Designing a nanobody against a bacterial TRAM domain-containing protein

The target is a TRAM domain-containing protein from bacteria, and the sequence used here may be just one of its domains.

Target sequence: MLRAVPHSARHDLILTLKSTGLRESIRLVGQRIDAFAHLRKLMGQPIHTLTQGKENTVLGFDGPTVLVATAKAPWGEPVEVADVQAALDRLSAGEEVEVTVESLGHRSAFVGAMLAQVPGAVVSKTRPRKVRIA

Starting nanobody: QVQLVESGGGLVQAGGSLRLSCAASGLTLSTALLGWFRQAPGKEREFVAAISANGRTSYADSVKGRFTISRDNSKNTQYLQMNSLKPEDTAVYYCAAIKVLRDYGGGIARYWGQGTQVTVSS

The two are predicted to dock like this:
């Protein structure tokens, strides 16, 4: 059942409908978690990584990157906001996202920690750590 | 129009102490990430110490236990207290600041001082 959908998202939904047989293939727009907004809310907060518990702090943005302080890099290291956005998109689509380099890239510990901050996210007890919206 | 000005450098014997100051104008330090870096002749600039806006500190392994970074918001100044100095601490010391630009969605600006020489004789 479609709930009240924003005006712009309704146009996208209408364009993809052909018949009743396509209802399950329709992709609803408007449930996306914006990576910039998500990261901005966490700025200045020490957030611990899921596997080793290492403290990461979002310092701010430098164009398309977010600058992340760690114990070994307290002045900050860049992480592409697009990498965080891609991980958030997978989580929002219902995927159980694995917190590994293979799944999230070389910044996987930070990206995984950002996924775990999404309201309703749950983290697996087993390793590798996985994040899913319950 | 932003200036960071270091002072307090000089010549000191090994085992001695120095206190570096970095006064800011055109920039309020209370909400910035503040730091010190150093550069010895022929070497790359290296991280020394940092203090976040909420007071959390970090140090390079080579200076832990000997150096202390602090901030005095009423004087818009940061400090580096350097104790138990060694000849290998000889370098030009730079203060630095990263400011989050709230009106630009959390973008950052980076500022550097001009440097102050510290020389530790054996």
């Amino acid at each position: 059942m479609l709930r009240a959908v924003p005006h712009s998202a309704r146009h996208d939904l209408i364009l993809t409908l052909k018949s009743t047989g396509l209802r399950e293939s329709i992709r609803l727009v408007g449930q996306r978690i914006d990576a910039f907004a998500h990261l901005r809310k966490l700025m200045g907060q020490p957030i611990h990584t899921l596997t080793q518990g290492k403290e990461n702090t979002v310092l701010g943005f430098d164009g398309p990157t977010v600058l992340v302080a760690t114990a070994k890099a307290p002045w900050g290291e860049p992480v592409e906001v697009a990498d965080v956005q891609a991980a958030l998109d997978r989580l929002s689509a219902g995927e159980e996202v694995e917190v590994t380099v293979e799944s999230l890239g070389h910044r996987s510990a930070f990206v995984g920690a950002m996924l775990a901050q999404v309201p309703g996210a749950v983290v697996s007890k087993t390793r590798p750590r996985k994040v899913r919206i319950a | 129009q932003v200036q960071l000005v270091e002072s307090g450098g000089g010549l000191v014997q090994a085992g001695g102490s120095l206190r570096l100051s970095c006064a800011a104008s055109g920039l309020t330090l209370s909400t910035a990430l503040l730091g010190w870096f150093r550069q010895a002749p022929g070497k790359e600039r290296e991280f020394v110490a940092a203090i976040s806006a909420n007071g959390r500190t970090s140090y390079a392994d080579s200076v832990k236990g000997r150096f202390t970074i602090s901030r005095d918001n009423s004087k818009n100044t940061q400090y580096l207290q350097m104790n138990s100095l060694k000849p290998e601490d000889t370098a030009v010391y730079y203060c630095a600041a990263i400011k989050v630009l709230r009106d630009y969605g959390g973008g950052i600006a980076r500022y550097w001082g001009q440097g102050t020489q510290v020389t530790v004789s054996s």

The site includes target R40 in a helix, E55, G60 and F61 in strands, and P74 and W75 in a loop. The nanobody approaches it with its three binding loops, CDR1 to CDR3, and part of its framework. Residues are numbered sequentially along each chain, not by an antibody scheme. All structures and binding effects here are computed, not measured.

Q: Trial 1 makes the mutation G107→L in the binder's CDR3. What comes of adding a greasy side chain?

A: It comes out ahead in the prediction and becomes the working design. Leucine, like glycine, only grazes target F61, but the neighbouring binder residue I108 gains packing against target L67. The benefit may therefore be indirect, through how the loop sits.

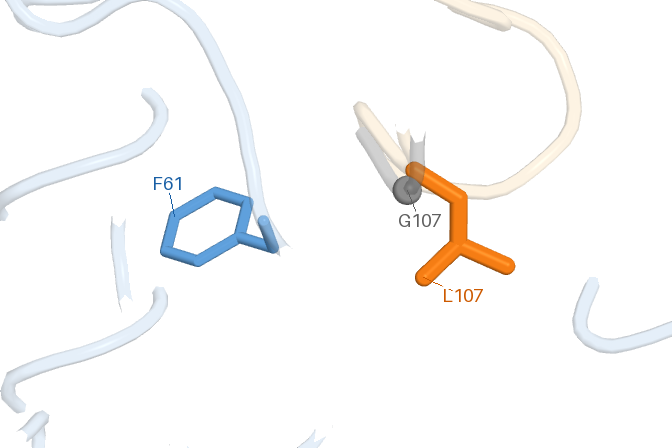
G107→L beside target F61, with the old side chain in gray, the new one in orange and target residues in blue. In every panel, a dashed line is a polar contact in that particular model; the text counts only contacts that most of the models share.

Q: Trial 2 pairs V100→T with G106→R, both in CDR3. How do two more polar residues fare?

A: The pair is predicted to destabilize the complex greatly and is dropped. Binder V100 lightly touches target M43 and L59, while G106 makes a backbone-to-backbone hydrogen bond with target F61. The variant has no reliable pose. Arginine may crowd that close approach, but threonine could share the blame.

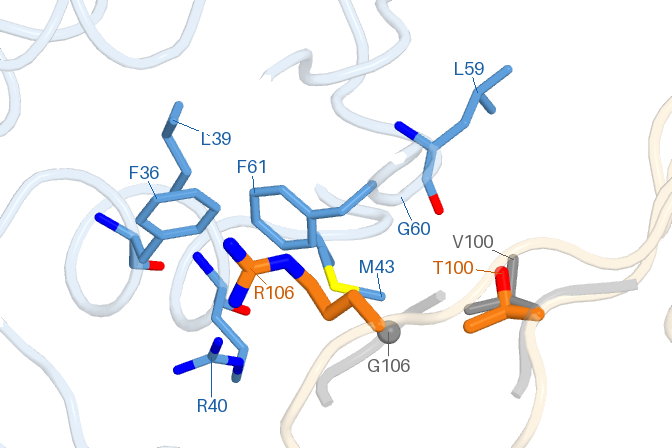
G106→R and V100→T laid onto the earlier pose, near target R40, M43, L59 and F61.

Q: What about two aromatic rings in trial 3, R56→Y in CDR2 and A96→F in CDR3?

A: Predicted affinity is far lower, so neither stays. Binder R56 forms a salt bridge with target E55, and the small A96 rests against target W75. Tyrosine lacks the charge and phenylalanine may not fit, though the variant cannot be placed with enough confidence to tell.

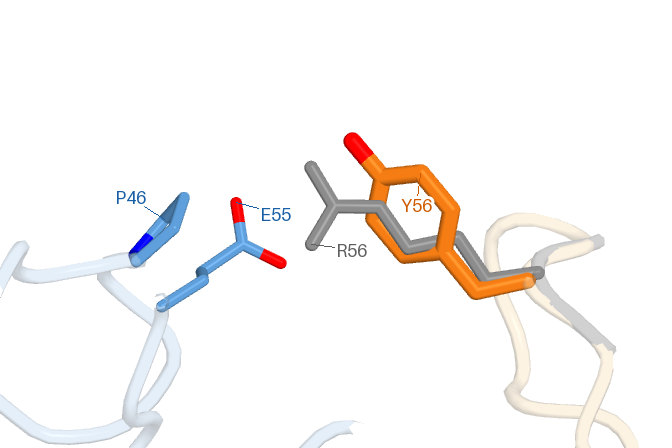
R56→Y overlaid on the earlier pose, with target P46 and E55.

Q: Trial 4 tries G105→W alone. What does the largest side chain do at this CDR3 position?

A: It comes out behind in the prediction, and glycine remains. Glycine's backbone hydrogen bond to target R40 gives way to glancing contacts with target R40 and F61. The ring apparently offers too little to replace that bond.

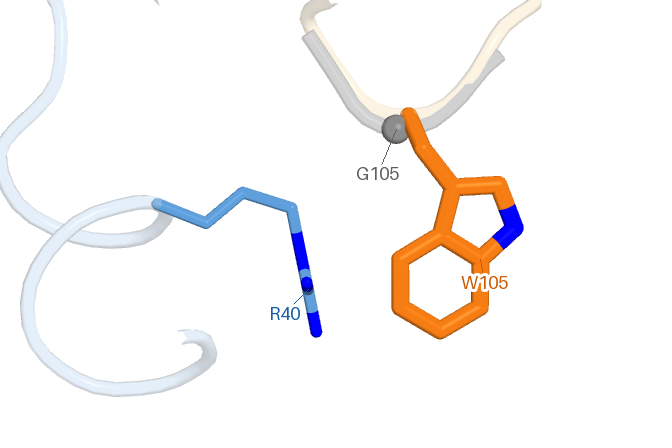
G105→W next to target R40.

Q: Trial 5 trims CDR3 with L107→G and I108→V. How does the complex respond?

A: The mutations are predicted to destabilize it and are discarded. Valine keeps isoleucine's backbone bond to target F61 and its packing against G60 and L67, but loses L59. Binder position 107 still just brushes F61. Either the shorter side chain or the reversal of trial 1 could be responsible.

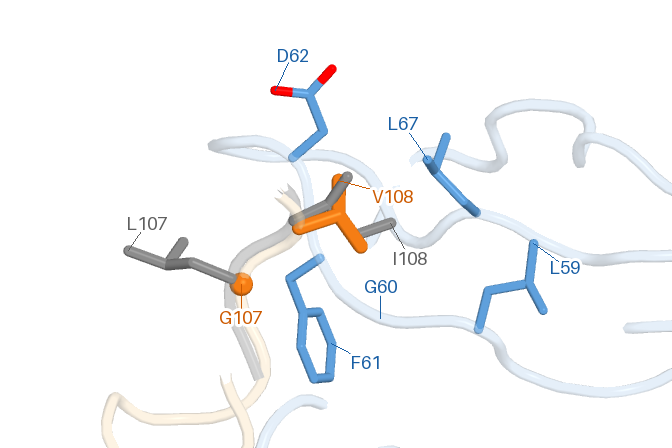
I108→V and L107→G with target L59, G60, F61, D62 and L67.

Q: Trial 6 enlarges two CDR3 residues, A97→I and I98→W. Does the extra bulk help or hurt?

A: Predicted affinity is lower, and the working design stands. Binder position 97 loses its faint contact with target W75, and position 98 goes from packing against W75 to skimming it and L67. Binder F37 and A96 also lose their packing on W75, although F47 gains some. The bulk seems to disturb the pocket around that ring.

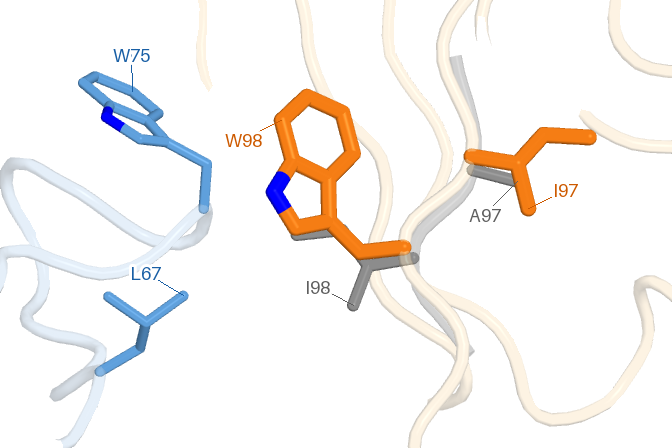
I98→W and A97→I near target L67 and W75.

Q: In trial 7, what follows from L34→I in CDR1 together with V100→Y in CDR3?

A: The variant falls far behind in the prediction and is set aside. The original contacts are slight, binder L34 with target W75 and binder V100 with target M43 and L59. No dependable pose emerges afterwards, so the contacts do not explain the size of the loss.

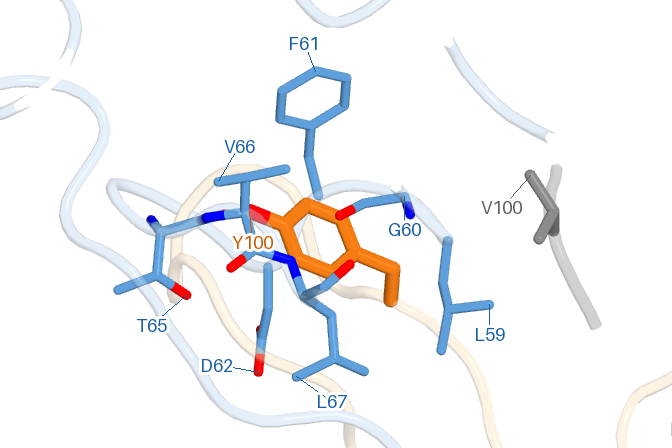
V100→Y placed on the earlier pose, with target residues including L59, F61, D62 and L67.

Q: Trial 8 brings G106→P and L107→I. How does a stiffer CDR3 do?

A: Its predicted affinity is much lower, and it is not kept. Binder G106 bonds to the backbone of target F61, which L107 merely grazes. Proline restricts the backbone and has no amide hydrogen to donate, so it may break that pairing, but the variant's placement is uncertain.

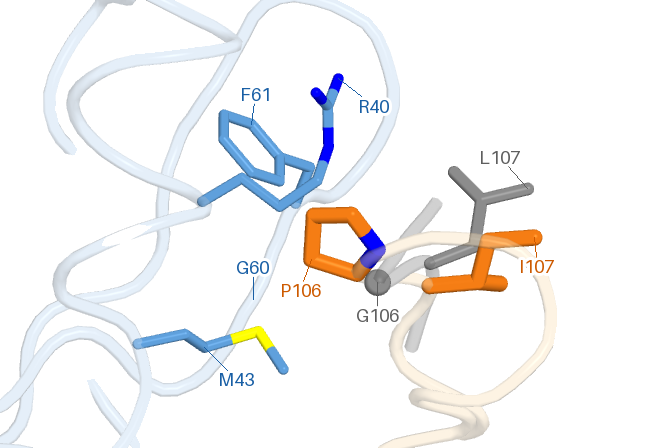
G106→P and L107→I with target R40, M43, G60 and F61.

Q: Trial 9 combines S58→T in CDR2 with L107→G. Which way does it go?

A: It comes out behind in the prediction and is dropped. Threonine lies against target P74 as serine does, and binder position 107 keeps its faint touch on target F61. These contacts reveal no cause, though trial 1 suggests that losing the leucine contributes.

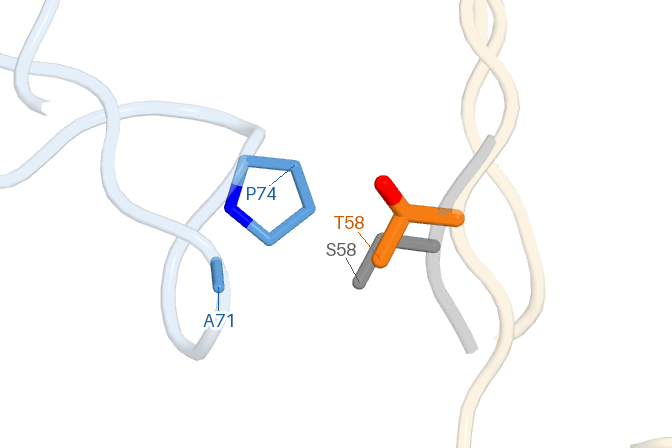
S58→T beside target A71 and P74.

Q: Trial 10 makes only Y104→R, in CDR3. Does trading a ring for a positive charge matter?

A: Predicted affinity is about the same, and the working design keeps tyrosine. Neither side chain holds a lasting contact with the target, which fits the lack of effect.

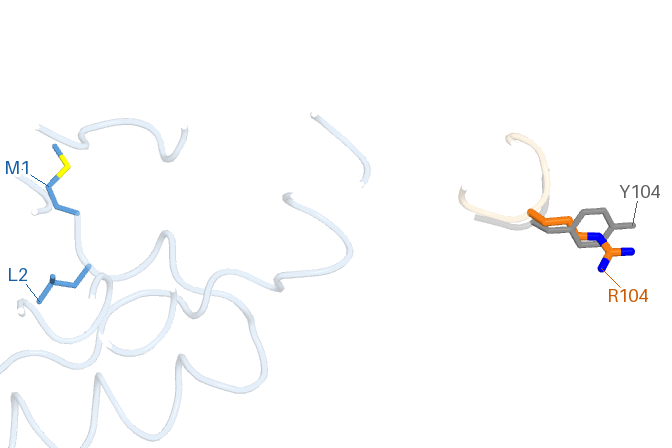
Y104→R with target M1 and L2.

Q: Trial 11 makes the opposite exchange further along CDR3, R110→Y. What happens here?

A: The mutation is predicted to destabilize the complex severely and is rejected. Arginine forms a salt bridge with target D62, and with tyrosine no trustworthy pose is found. The cause could be the lost charge or a poor fit for the ring.

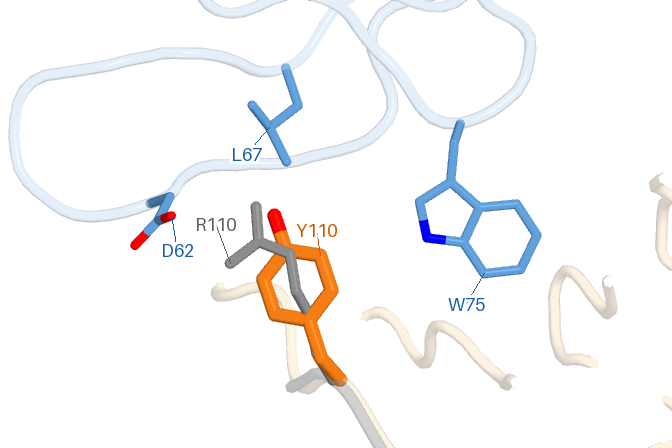
R110→Y near target D62, L67 and W75.

Q: Trial 12 moves a positive charge within CDR3, through I98→K and R110→T. What is the result?

A: Predicted affinity is higher, and both mutations enter the working design. Lysine preserves isoleucine's packing against target W75 and adds a hydrogen bond to its backbone, as suits a hydrocarbon stem with a polar tip. Threonine gives up the bridge to target D62 and only brushes W75. Elsewhere, binder S58 gains a hydrogen bond to the backbone of target K72, while binder A50 loses packing against target P74. Neither mutation can be credited alone, but the D62 bridge appears dispensable in this combination.

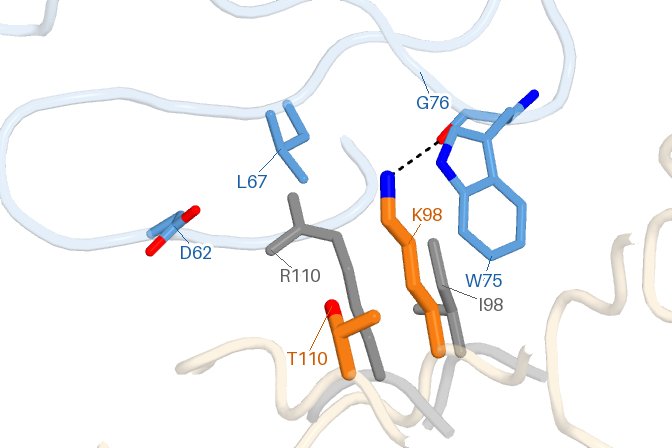
I98→K and R110→T with target D62, L67, W75 and G76.

Q: Trial 13 joins Y104→R to A109→E, also in CDR3. What do these opposite charges do?

A: They are predicted to stabilize the complex and are carried forward. Neither position touches the target consistently, before or after, so the contacts offer no explanation. The neutral result of trial 10 points toward E109 or the pairing, although the working design has changed since then.

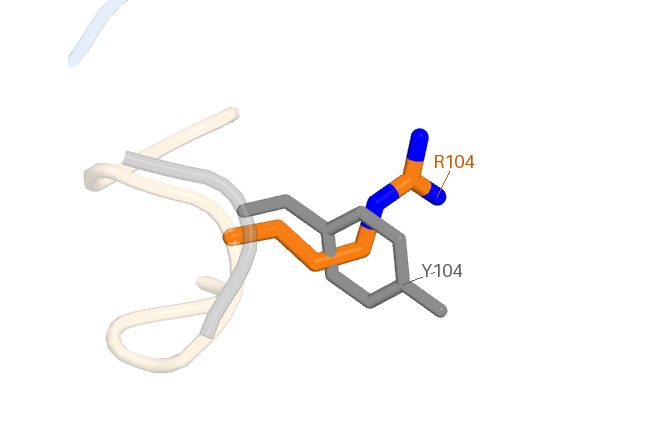
Y104→R, with no target residue close enough to be drawn.

Q: Trial 14 makes two conservative mutations, L29→V in CDR1 and R56→K in CDR2. Do they register?

A: The variant comes out ahead in the prediction and becomes the working design. Lysine retains the salt bridge to target E55, and binder position 29 has no persistent target contact in either form. Binder K98 actually loses its hydrogen bond to target W75, leaving the gain unexplained.

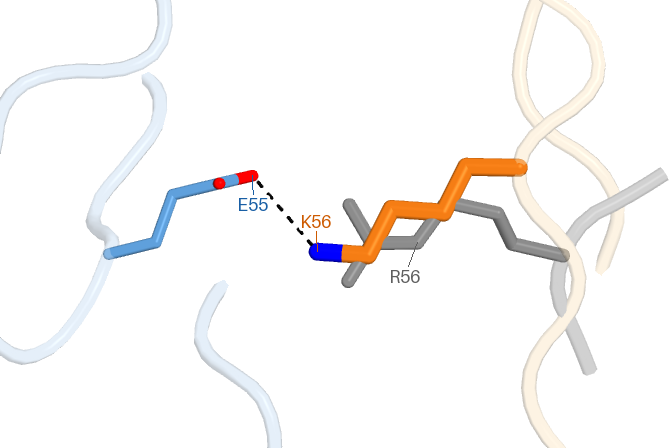
R56→K beside target E55.

Q: Trial 15 swaps polarity at two CDR3 positions, R102→L and I108→S. How does it compare?

A: It lands far behind in the prediction, and neither mutation is kept. Binder R102 packs against target M43, while I108 covers target L59, G60 and L67 and bonds to the F61 backbone. The variant has no convincing pose. Small, polar serine probably suits that greasy patch poorly, though losing arginine may also matter.

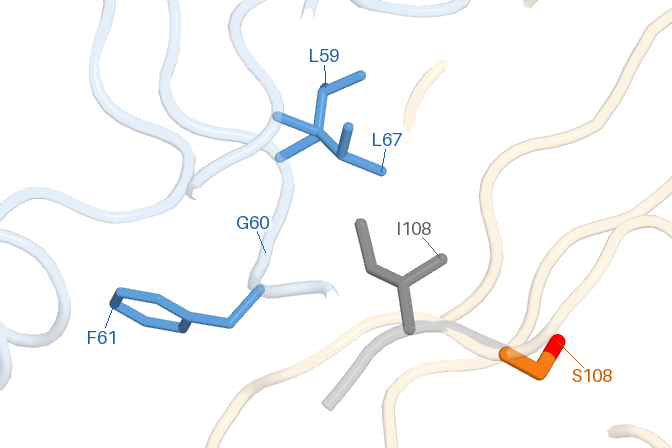
I108→S with target L59, G60, F61 and L67.

Q: What do the neutral polar residues of trial 16, K56→Q and I108→T, bring?

A: They bring far lower predicted affinity, so the working design is unchanged. Glutamine loses the bridge to target E55 and only skims T70, A71 and P74. Threonine keeps the contacts with target G60, F61 and L67 and adds a hydrogen bond to the F61 backbone, but loses L59. The new bond seemingly cannot offset the lost charge pairing and packing.

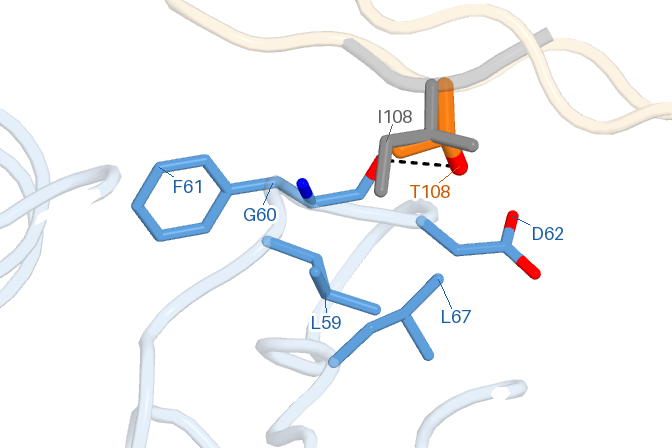
I108→T among target L59, G60, F61, D62 and L67.

Q: Trial 17 restores isoleucine with K98→I and reverses a charge with R102→E. What is the effect?

A: Together they are predicted to destabilize the complex sharply, and both are discarded. Binder position 98 lies against target W75 either way, but glutamate hardly reaches target M43, where arginine packs. That lost packing may matter, as may the large shift toward negative charge in CDR3.

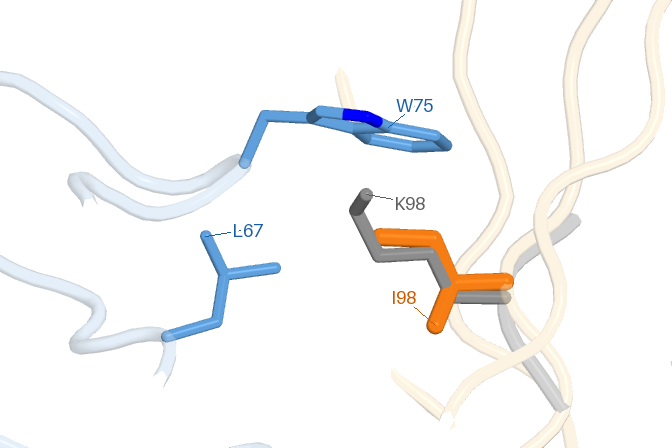
K98→I near target L67 and W75.

Q: Trial 18 gives two glycines small side chains, G35→S in CDR1 and G106→A in CDR3. How do they fare?

A: They come out far behind in the prediction and are not adopted. Serine turns a light touch on target W75 into packing. Alanine keeps the backbone bond to target F61 and adds packing against R40, M43 and F61. However, binder G105 loses its hydrogen bond to R40, so the added contacts may reflect crowding.

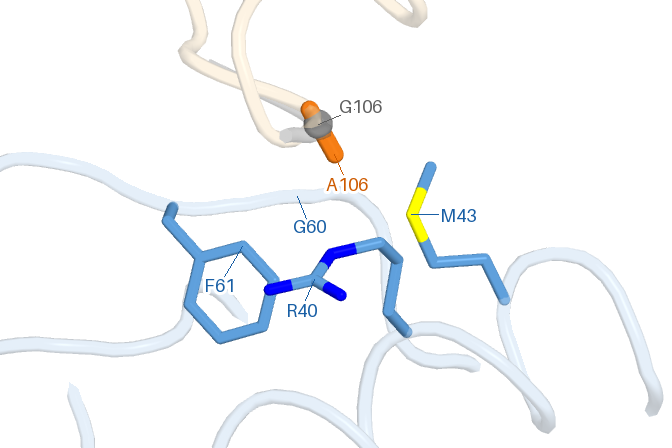
G106→A with target R40, M43, G60 and F61.

The best design overall is the one from trial 14, carrying L29→V, R56→K, I98→K, Y104→R, G107→L, A109→E and R110→T. Its predicted affinity is far higher than that of the starting nanobody, and its interface is modelled with confidence.

Final sequence: QVQLVESGGGLVQAGGSLRLSCAASGLTVSTALLGWFRQAPGKEREFVAAISANGKTSYADSVKGRFTISRDNSKNTQYLQMNSLKPEDTAVYYCAAKKVLRDRGGLIETYWGQGTQVTVSS

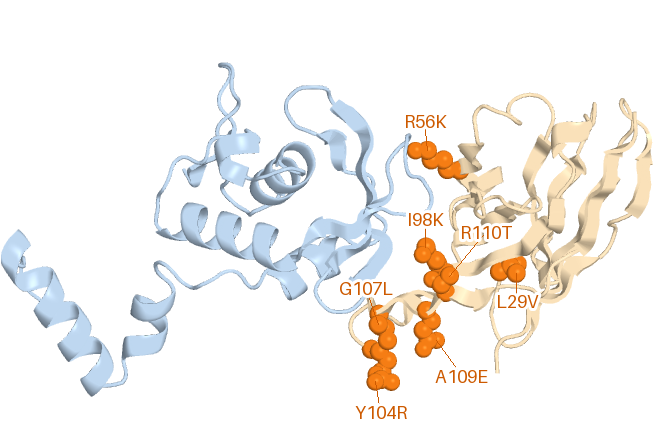
The final complex, with the target in pale blue, the binder in pale orange and side chains that differ from the start as orange spheres.

For this target, the predictions favor a binder that surrounds target W75, here with L33, F37, A96 and K98, while binder F47 and S58 rest against target P74. They favor a positive side chain at binder position 56, facing target E55, and the long R102 against target M43. In CDR3, the backbones of G106 and I108 pair with target F61, that of G105 bonds to target R40, and the hydrophobic I108 side chain spans target L59, G60 and L67. Leucine is preferred to glycine at binder position 107, despite little direct contact.

The predictions disfavor tryptophan at binder position 105 and tyrosine at 110. Less certainly, because the mutations come in pairs, they argue against replacing G106, adding aromatic bulk at 96, 98 or 100, removing the positive charge at 56 or 102, and making I108 smaller or polar. Above all, they favor keeping the CDR3 backbone hydrogen bonds and the fit around target W75 over adding bulk to make new contacts.